# Side-chain swaps in a minibinder against a Streptomyces barstar domain protein

The target was a barstar (barnase inhibitor) domain-containing protein from Streptomyces.

Target sequence: MPKKTPPTELVVDLRGRSFDTLDEFWDAVAGPLGLPEGFGRNPDALRDTLQAGGVSEVVDSYDVIVVHADKRGIFASRDHETRALRTAFAGRRSQLLAHPLS

Starting binder sequence: MSSDEEYDEAARELARRLGMDEETVRRVLKNFRQLRRYMRRKLREVEARGISFLEFIYDTFEHFFGGNPRARRVIDALLENYSAEEIEELLAA

Predicted starting complex, target first:
Amino acid sequence: MPKKTPPTELVVDLRGRSFDTLDEFWDAVAGPLGLPEGFGRNPDALRDTLQAGGVSEVVDSYDVIVVHADKRGIFASRDHETRALRTAFAGRRSQLLAHPLS
Amino acid sequence: MSSDEEYDEAARELARRLGMDEETVRRVLKNFRQLRRYMRRKLREVEARGISFLEFIYDTFEHFFGGNPRARRVIDALLENYSAEEIEELLAA
Repeated sequence: MPKKTPPTELVVDLRGRSFDTLDEFWDAVAGPLGLPEGFGRNPDALRDTLQAGGVSEVVDSYDVIVVHADKRGIFASRDHETRALRTAFAGRRSQLLAHPLS
Repeated sequence: MSSDEEYDEAARELARRLGMDEETVRRVLKNFRQLRRYMRRKLREVEARGISFLEFIYDTFEHFFGGNPRARRVIDALLENYSAEEIEELLAA
């Protein structure tokens, strides 16, 4: 009988934190996403890590990567750097969910 | 011998040339080697565009590590002191 294996998810839950700079966000996800030491904080490189694989054993061991953050600090911003970061997560293998504050 | 011993030897030599601690150099090389699967997939696309292996290695480094000045020093030294064949062997699994 076939055994169903549901998609595995890596959930990185950052709710309850405020990130006033992109560096603070990078500091928070480097460990949970298994990014190599010295990773260059480049949203395009992050996209390749998440979608193409072959960079992080942590990311590669899961079907889907989901990051939860509050819609505050950088995630309440519309600047180009924040947009590039959100775009890196926007793909078949990942999501970044910026939750509205109540 | 193992690929880890090749990394150790390269790390030792580059650390000596750079005046950096060997552990830092070794970690940079090992982290860059972690990209080997990505690089193997990407290399086919890049070869169609006529980009050399060394240029591809530099471009891959800049893509993933370009904002890290210590890592940049290590990779620059690698590209300056090792042939394409030696680098390819160092990255082999």

All structures and binding effects described here were computed, and none was measured.

## Asparagine 31 to histidine

With the starting design as the reference, the first variant changed binder asparagine 31 to histidine. Asn31 had rested against target Pro36 and hydrogen-bonded to the backbone of target Glu37.

The swap was strongly disfavored by the calculation. No reliable bound arrangement emerged, perhaps because the bulkier ring could not fit so close to the target's backbone.

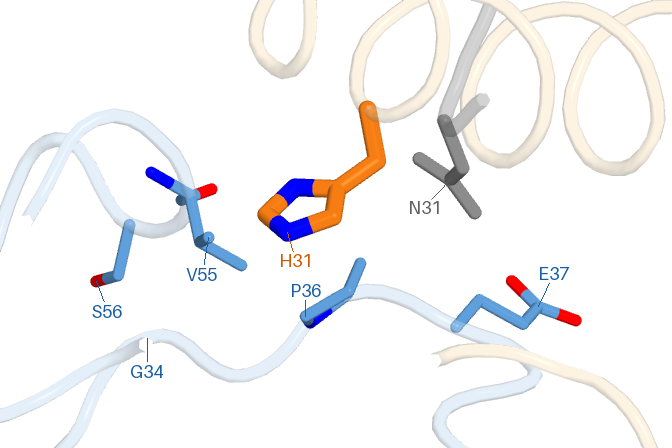
Binder asparagine 31 to histidine, with the old side chain in gray, the new one in orange and target residues, including Pro36 and Glu37, in blue. These views use one predicted model apiece and draw its polar contacts as dashes; the text counts only contacts that most of the models share.

## Glutamine 34 to valine and leucine 35 to phenylalanine

Two neighbors in the binder's second helix changed: glutamine 34 to valine and leucine 35 to phenylalanine. Gln34 had grazed target Pro36, Gly54 and Val55, while Leu35 leaned on that same valine.

The pair was computed to be highly unfavorable, and the binder's placement became uncertain. Valine suits helices poorly and phenylalanine may have crowded the site, but neither effect was isolated.

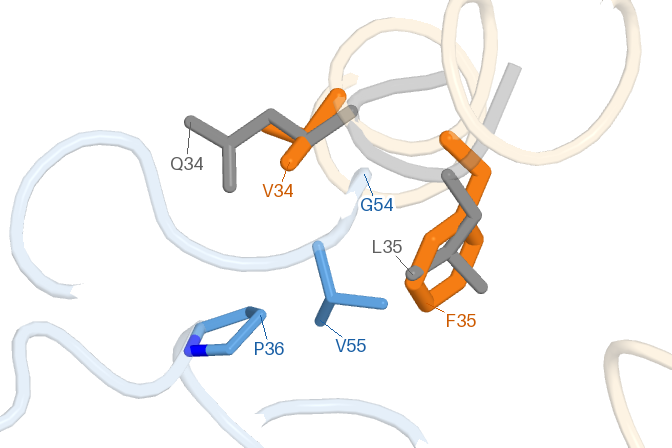
Binder glutamine 34 to valine and leucine 35 to phenylalanine, beside target Pro36, Gly54 and Val55.

## Glutamine 34 to arginine

This variant changed only binder glutamine 34 to arginine, replacing a residue in light contact with target Pro36, Gly54 and Val55.

Arginine was predicted to destabilize the complex greatly. With no dependable structure, the cause remained unclear, but light contact evidently did not make this position free to vary.

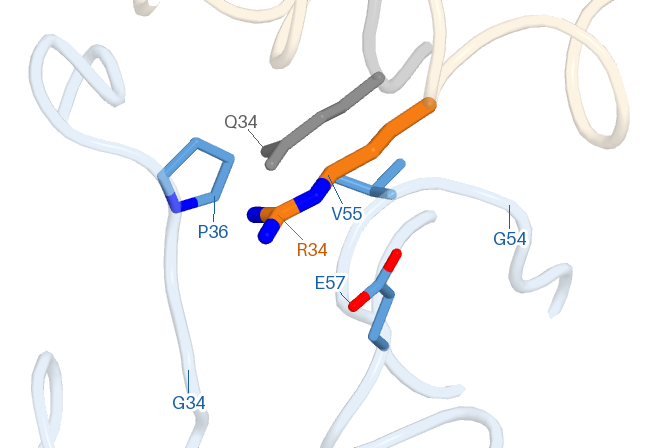
Binder glutamine 34 to arginine, near target Pro36, Gly54, Val55 and Glu57.

## Tyrosine 38 to isoleucine and phenylalanine 64 to tyrosine

The binder swaps were tyrosine 38 to isoleucine and phenylalanine 64 to tyrosine. Tyr38 had hydrogen-bonded to target Asp48 and lain against target Gly54 and Val55. Phe64, in the third helix, had nestled among target Phe39, Ala45, Asp48 and Val55, with a backbone hydrogen bond to target Gly40.

The calculation heavily disfavored the variant and could not place it reliably. Isoleucine lacks the hydroxyl that bonded to the target, and a new hydroxyl at position 64 may have been costly to bury.

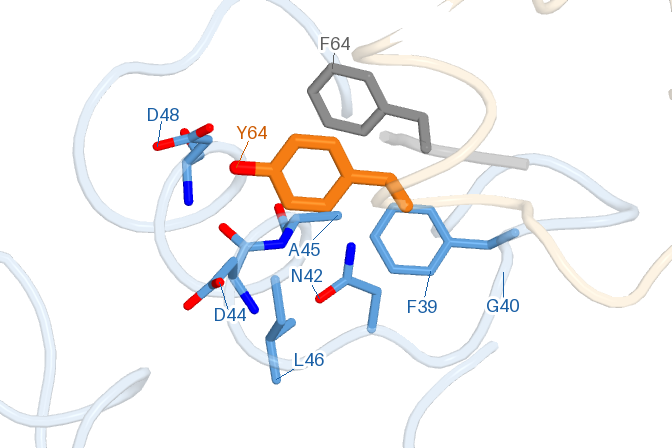
Binder phenylalanine 64 to tyrosine, overlaid on the reference pose near target Phe39, Ala45 and Asp48.

## Phenylalanine 64 to leucine and glycine 67 to leucine

Here the binder changed phenylalanine 64 to leucine and glycine 67 to leucine. Phe64 had sat among target Phe39, Ala45, Asp48 and Val55, whereas Gly67 lay in a loop without lasting target contact.

The combination was computed to be very unfavorable, and no convincing complex resulted. Leucine may have filled the ring's space poorly, or the loop may have needed glycine's flexibility.

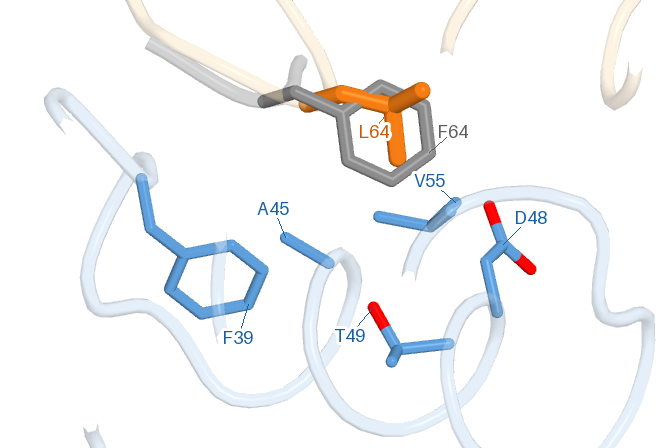
Binder phenylalanine 64 to leucine, among target Phe39, Ala45, Asp48 and Val55.

## Phenylalanine 64 to valine and phenylalanine 65 to asparagine

Adjacent binder rings were swapped, phenylalanine 64 to valine and phenylalanine 65 to asparagine. Phe64 had occupied the patch around target Ala45 and Val55, and Phe65 had covered target Pro36, Gly38 and Phe39.

Together the swaps were predicted to destabilize the complex severely. The binding geometry was unresolved, plausibly because so much nonpolar surface had been removed.

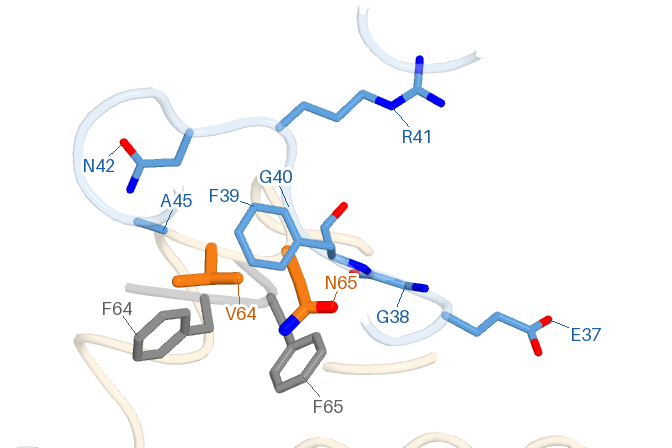
Binder phenylalanine 64 to valine and phenylalanine 65 to asparagine, overlaid on the reference pose near target Gly38, Phe39 and Ala45.

## Phenylalanine 64 to isoleucine

A single binder swap, phenylalanine 64 to isoleucine, replaced the ring that touched target Phe39, Ala45, Asp48 and Val55.

It was sharply disfavored by the calculation and yielded no trustworthy pose. Because isoleucine is also hydrophobic, the result suggested that the ring's size and flat shape mattered.

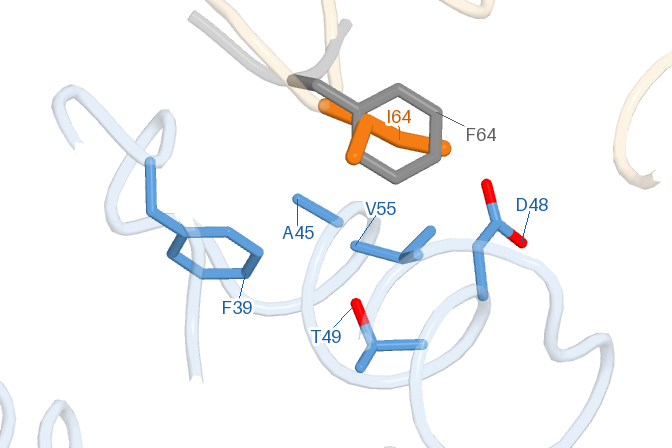
Binder phenylalanine 64 to isoleucine, among target Phe39, Ala45, Asp48 and Val55.

## Asparagine 31 to aspartate

This variant changed binder asparagine 31 to aspartate. The amide had touched target Pro36 and hydrogen-bonded to the backbone of target Glu37.

The swap was predicted to stabilize the complex greatly, and the variant became the reference. Asp31 kept both contacts, settled against target Glu37 and added a hydrogen bond to the backbone of target Gly38. Both carboxylate oxygens can accept bonds from backbone NH groups, which probably suited this loop despite its nearby negative charge.

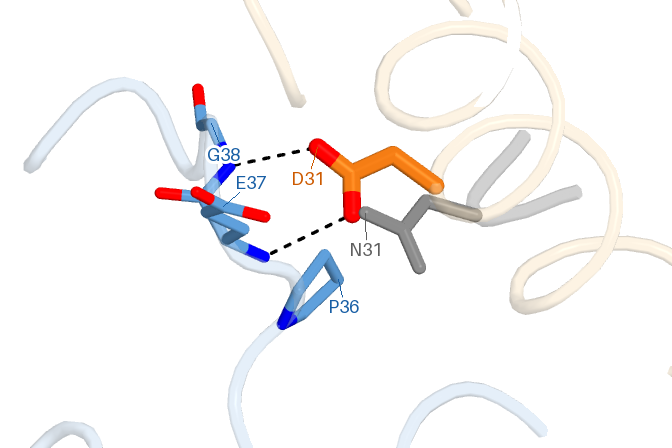
Binder asparagine 31 to aspartate, beside target Pro36, Glu37 and Gly38.

## Arginine 27 to histidine and glutamine 34 to valine

The Asp31 binder received two swaps, arginine 27 to histidine and glutamine 34 to valine. In this reference, Arg27 formed a salt bridge with target Glu37, while Gln34 touched target Pro36 and hydrogen-bonded to the backbones of target Gly34 and Val55.

The variant was computed to be strongly unfavorable. His27 merely rested on target Glu37 and Val34 on target Val55, while binder Asp31 stopped packing against that glutamate. Losing the salt bridge and hydrogen bonds was the likely cost.

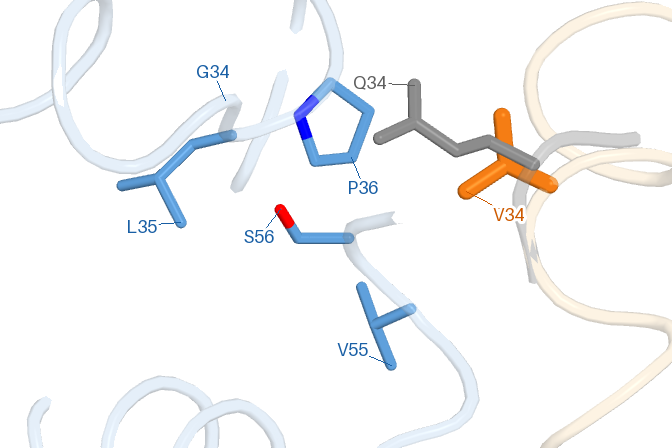
Binder glutamine 34 to valine, near target Gly34, Pro36 and Val55.

## Aspartate 31 to methionine and glutamine 34 to phenylalanine

Next came binder aspartate 31 to methionine and glutamine 34 to phenylalanine. Both old residues had hydrogen-bonded to the target's backbone, the aspartate at Glu37 and Gly38, the glutamine at Gly34 and Val55.

The calculation disfavored this pair by a wide margin. Met31 only brushed the target, Phe34 lay against target Pro36, Val55 and Ser56, and binder Tyr38 lost its bond to target Asp48. Nonpolar contact apparently could not replace the hydrogen bonds.

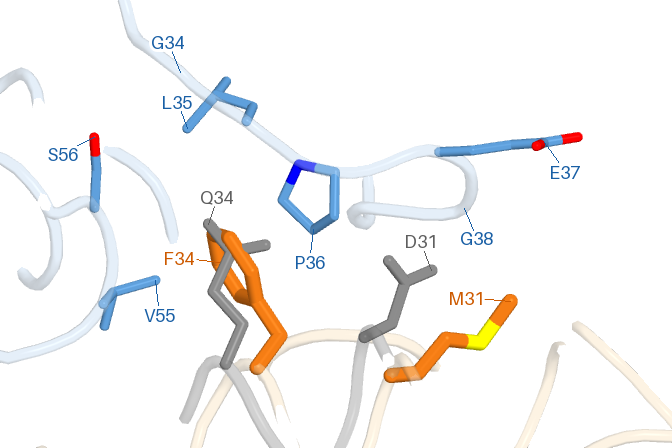
Binder aspartate 31 to methionine and glutamine 34 to phenylalanine, near target Pro36, Glu37, Gly38 and Val55.

## Arginine 27 to tyrosine and aspartate 31 to asparagine

This variant changed binder arginine 27 to tyrosine and aspartate 31 to asparagine. Arg27 had paired with the charge of target Glu37, and Asp31 had bonded to the backbones of target Glu37 and Gly38.

The swaps were predicted to destabilize the complex substantially. Both new residues hydrogen-bonded to the backbone of target Glu37, and Tyr27 also packed against it, but the salt bridge and the bond to target Gly38 disappeared. Given the earlier single swap, restoring asparagine probably explained at least part of the loss.

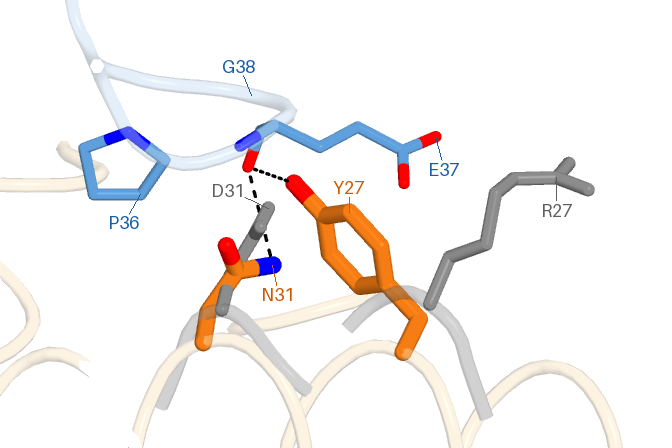
Binder arginine 27 to tyrosine and aspartate 31 to asparagine, beside target Pro36, Glu37 and Gly38.

## Arginine 27 to methionine and phenylalanine 64 to tyrosine

The binder swaps were arginine 27 to methionine and phenylalanine 64 to tyrosine. Arg27 had bridged to target Glu37, and Phe64 had contacted target Phe39, Ala45, Asp48 and Val55.

The result was computed to be highly unfavorable. Met27 touched target Glu37 and Gly38 without pairing charges, and Tyr64 no longer packed against target Phe39 or Asp48. Among other losses, binder Arg37 left target Gly54 and binder Tyr38 lost its bond to target Asp48. The missing charge, the added hydroxyl or both may have shifted the interface.

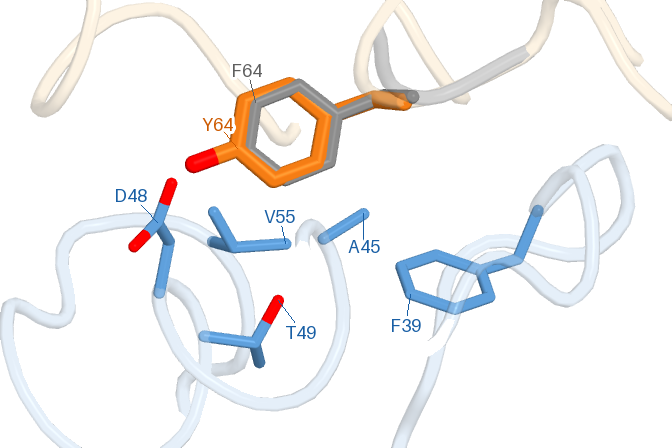
Binder phenylalanine 64 to tyrosine, among target Phe39, Ala45, Asp48 and Val55.

## Tyrosine 7 to leucine and leucine 90 to valine

This variant changed tyrosine 7 to leucine in the binder's first helix and leucine 90 to valine in its fifth. Neither old residue had consistently touched the target.

The pair was favored by the calculation and joined Asp31 in the reference. The new residues also stayed off the interface, although binder Arg27 gained packing against target Glu37. An indirect effect through the binder's fold was possible, but the contacts offered little explanation.

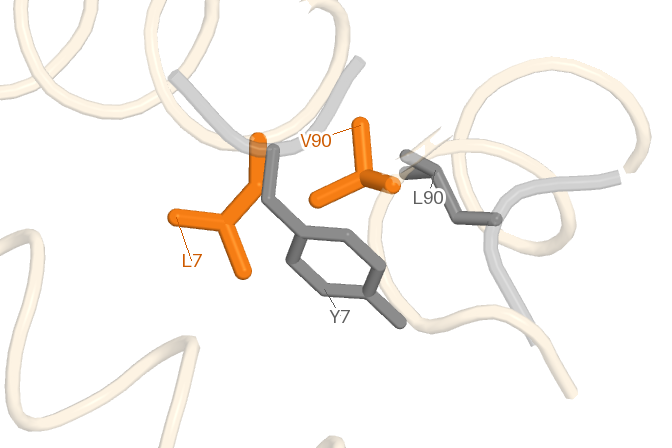
Binder tyrosine 7 to leucine and leucine 90 to valine, with no target residue near enough to draw.

## Glutamine 34 to lysine and arginine 41 to lysine

The updated binder changed glutamine 34 to lysine and arginine 41 to lysine. Gln34 had hydrogen-bonded to the backbones of target Gly34 and Val55, and Arg41 to those of target Ala52 and Gly53.

These swaps were predicted to destabilize the complex greatly. Lys34 scarcely reached the target, Lys41 kept only the bond to target Ala52, and binder Asp31 lost its backbone partners. Lysine's single amino group probably could not span backbone sites as an amide or guanidinium could.

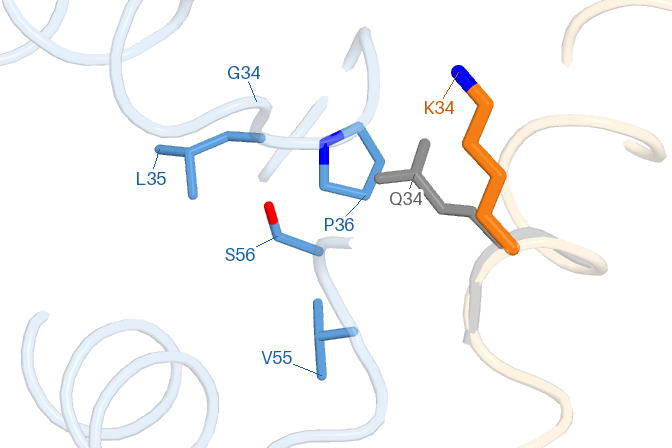
Binder glutamine 34 to lysine, near target Gly34, Pro36 and Val55.

## Leucine 35 to isoleucine and alanine 92 to methionine

Here the binder swaps were leucine 35 to isoleucine and alanine 92 to methionine. Leu35 had leaned on target Val55, while Ala92 sat in a loop without persistent target contact.

The variant was computed to be favorable, and both swaps entered the reference. Ile35 still touched target Val55, and Met92 made no regular contact. Isoleucine may have fitted more snugly, but the unchanged contacts did not reveal which swap helped.

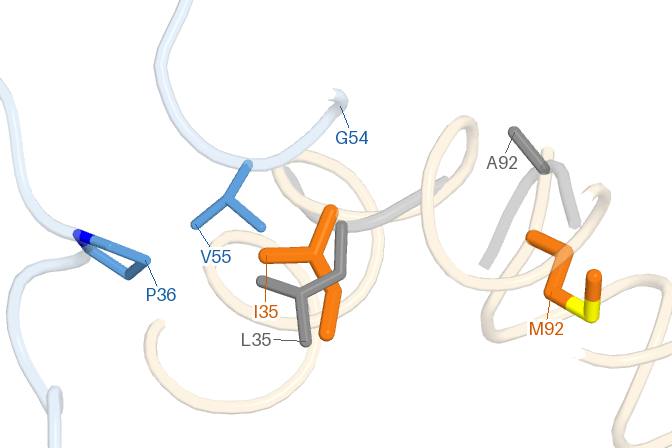
Binder leucine 35 to isoleucine and alanine 92 to methionine, with target Pro36, Gly54 and Val55.

## Phenylalanine 65 to glycine

This variant changed binder phenylalanine 65 to glycine. The ring had covered target Pro36 and Gly38.

The calculation disfavored the swap, so the reference stood. Gly65 only skimmed target Phe39. Binder Asp31 and Phe32 gained contacts with that residue, apparently too little to compensate for the missing ring.

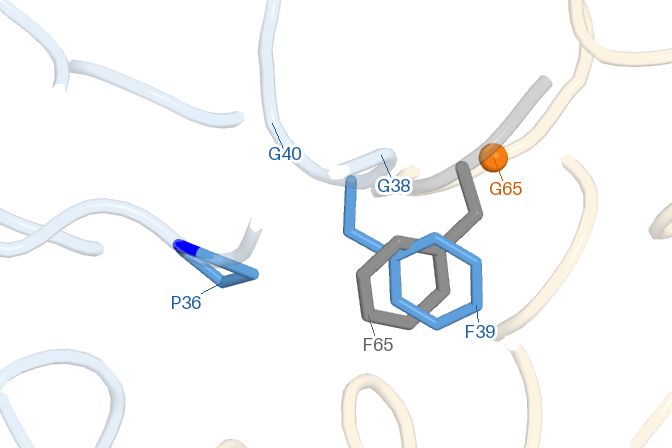
Binder phenylalanine 65 to glycine, beside target Pro36, Gly38, Phe39 and Gly40.

## The resulting design and what the predictions favor

The best design carried tyrosine 7 to leucine, asparagine 31 to aspartate, leucine 35 to isoleucine, leucine 90 to valine and alanine 92 to methionine. The calculation strongly favored it over the start, and its interface was modelled with confidence.

Final binder sequence: MSSDEELDEAARELARRLGMDEETVRRVLKDFRQIRRYMRRKLREVEARGISFLEFIYDTFEHFFGGNPRARRVIDALLENYSAEEIEEVLMA

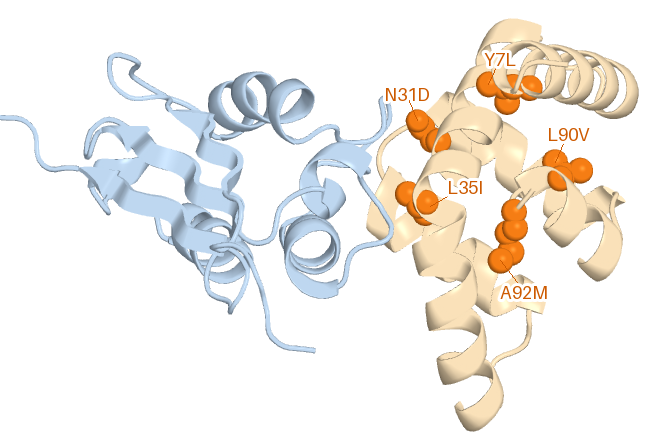
The whole final complex, with the target in pale blue, the binder in pale orange and side chains that differ from the start as orange spheres.

The predictions favor a binder whose second helix hydrogen-bonds to the backbone of the target's loops. Binder Asp31 was the clearest case, engaging target Glu37 and Gly38, with binder Gln34 and Arg41 bonding to other backbone sites. The preferred design also met the target's acidic side chains, pairing binder Arg27 and Arg37 with target Glu37 and Asp60, and binder Tyr38 and His63 with target Asp48. Of these, Arg37 and His63 were never varied.

For nonpolar contact, the predictions favor phenylalanine at binder positions 64 and 65, with an aliphatic residue at 35 against target Val55. They argue against replacing either ring, putting a bulky residue at 31 or placing a positive charge at 34. Variants that traded the salt bridge at 27 or the bonds to the target's backbone for nonpolar packing were consistently disfavored.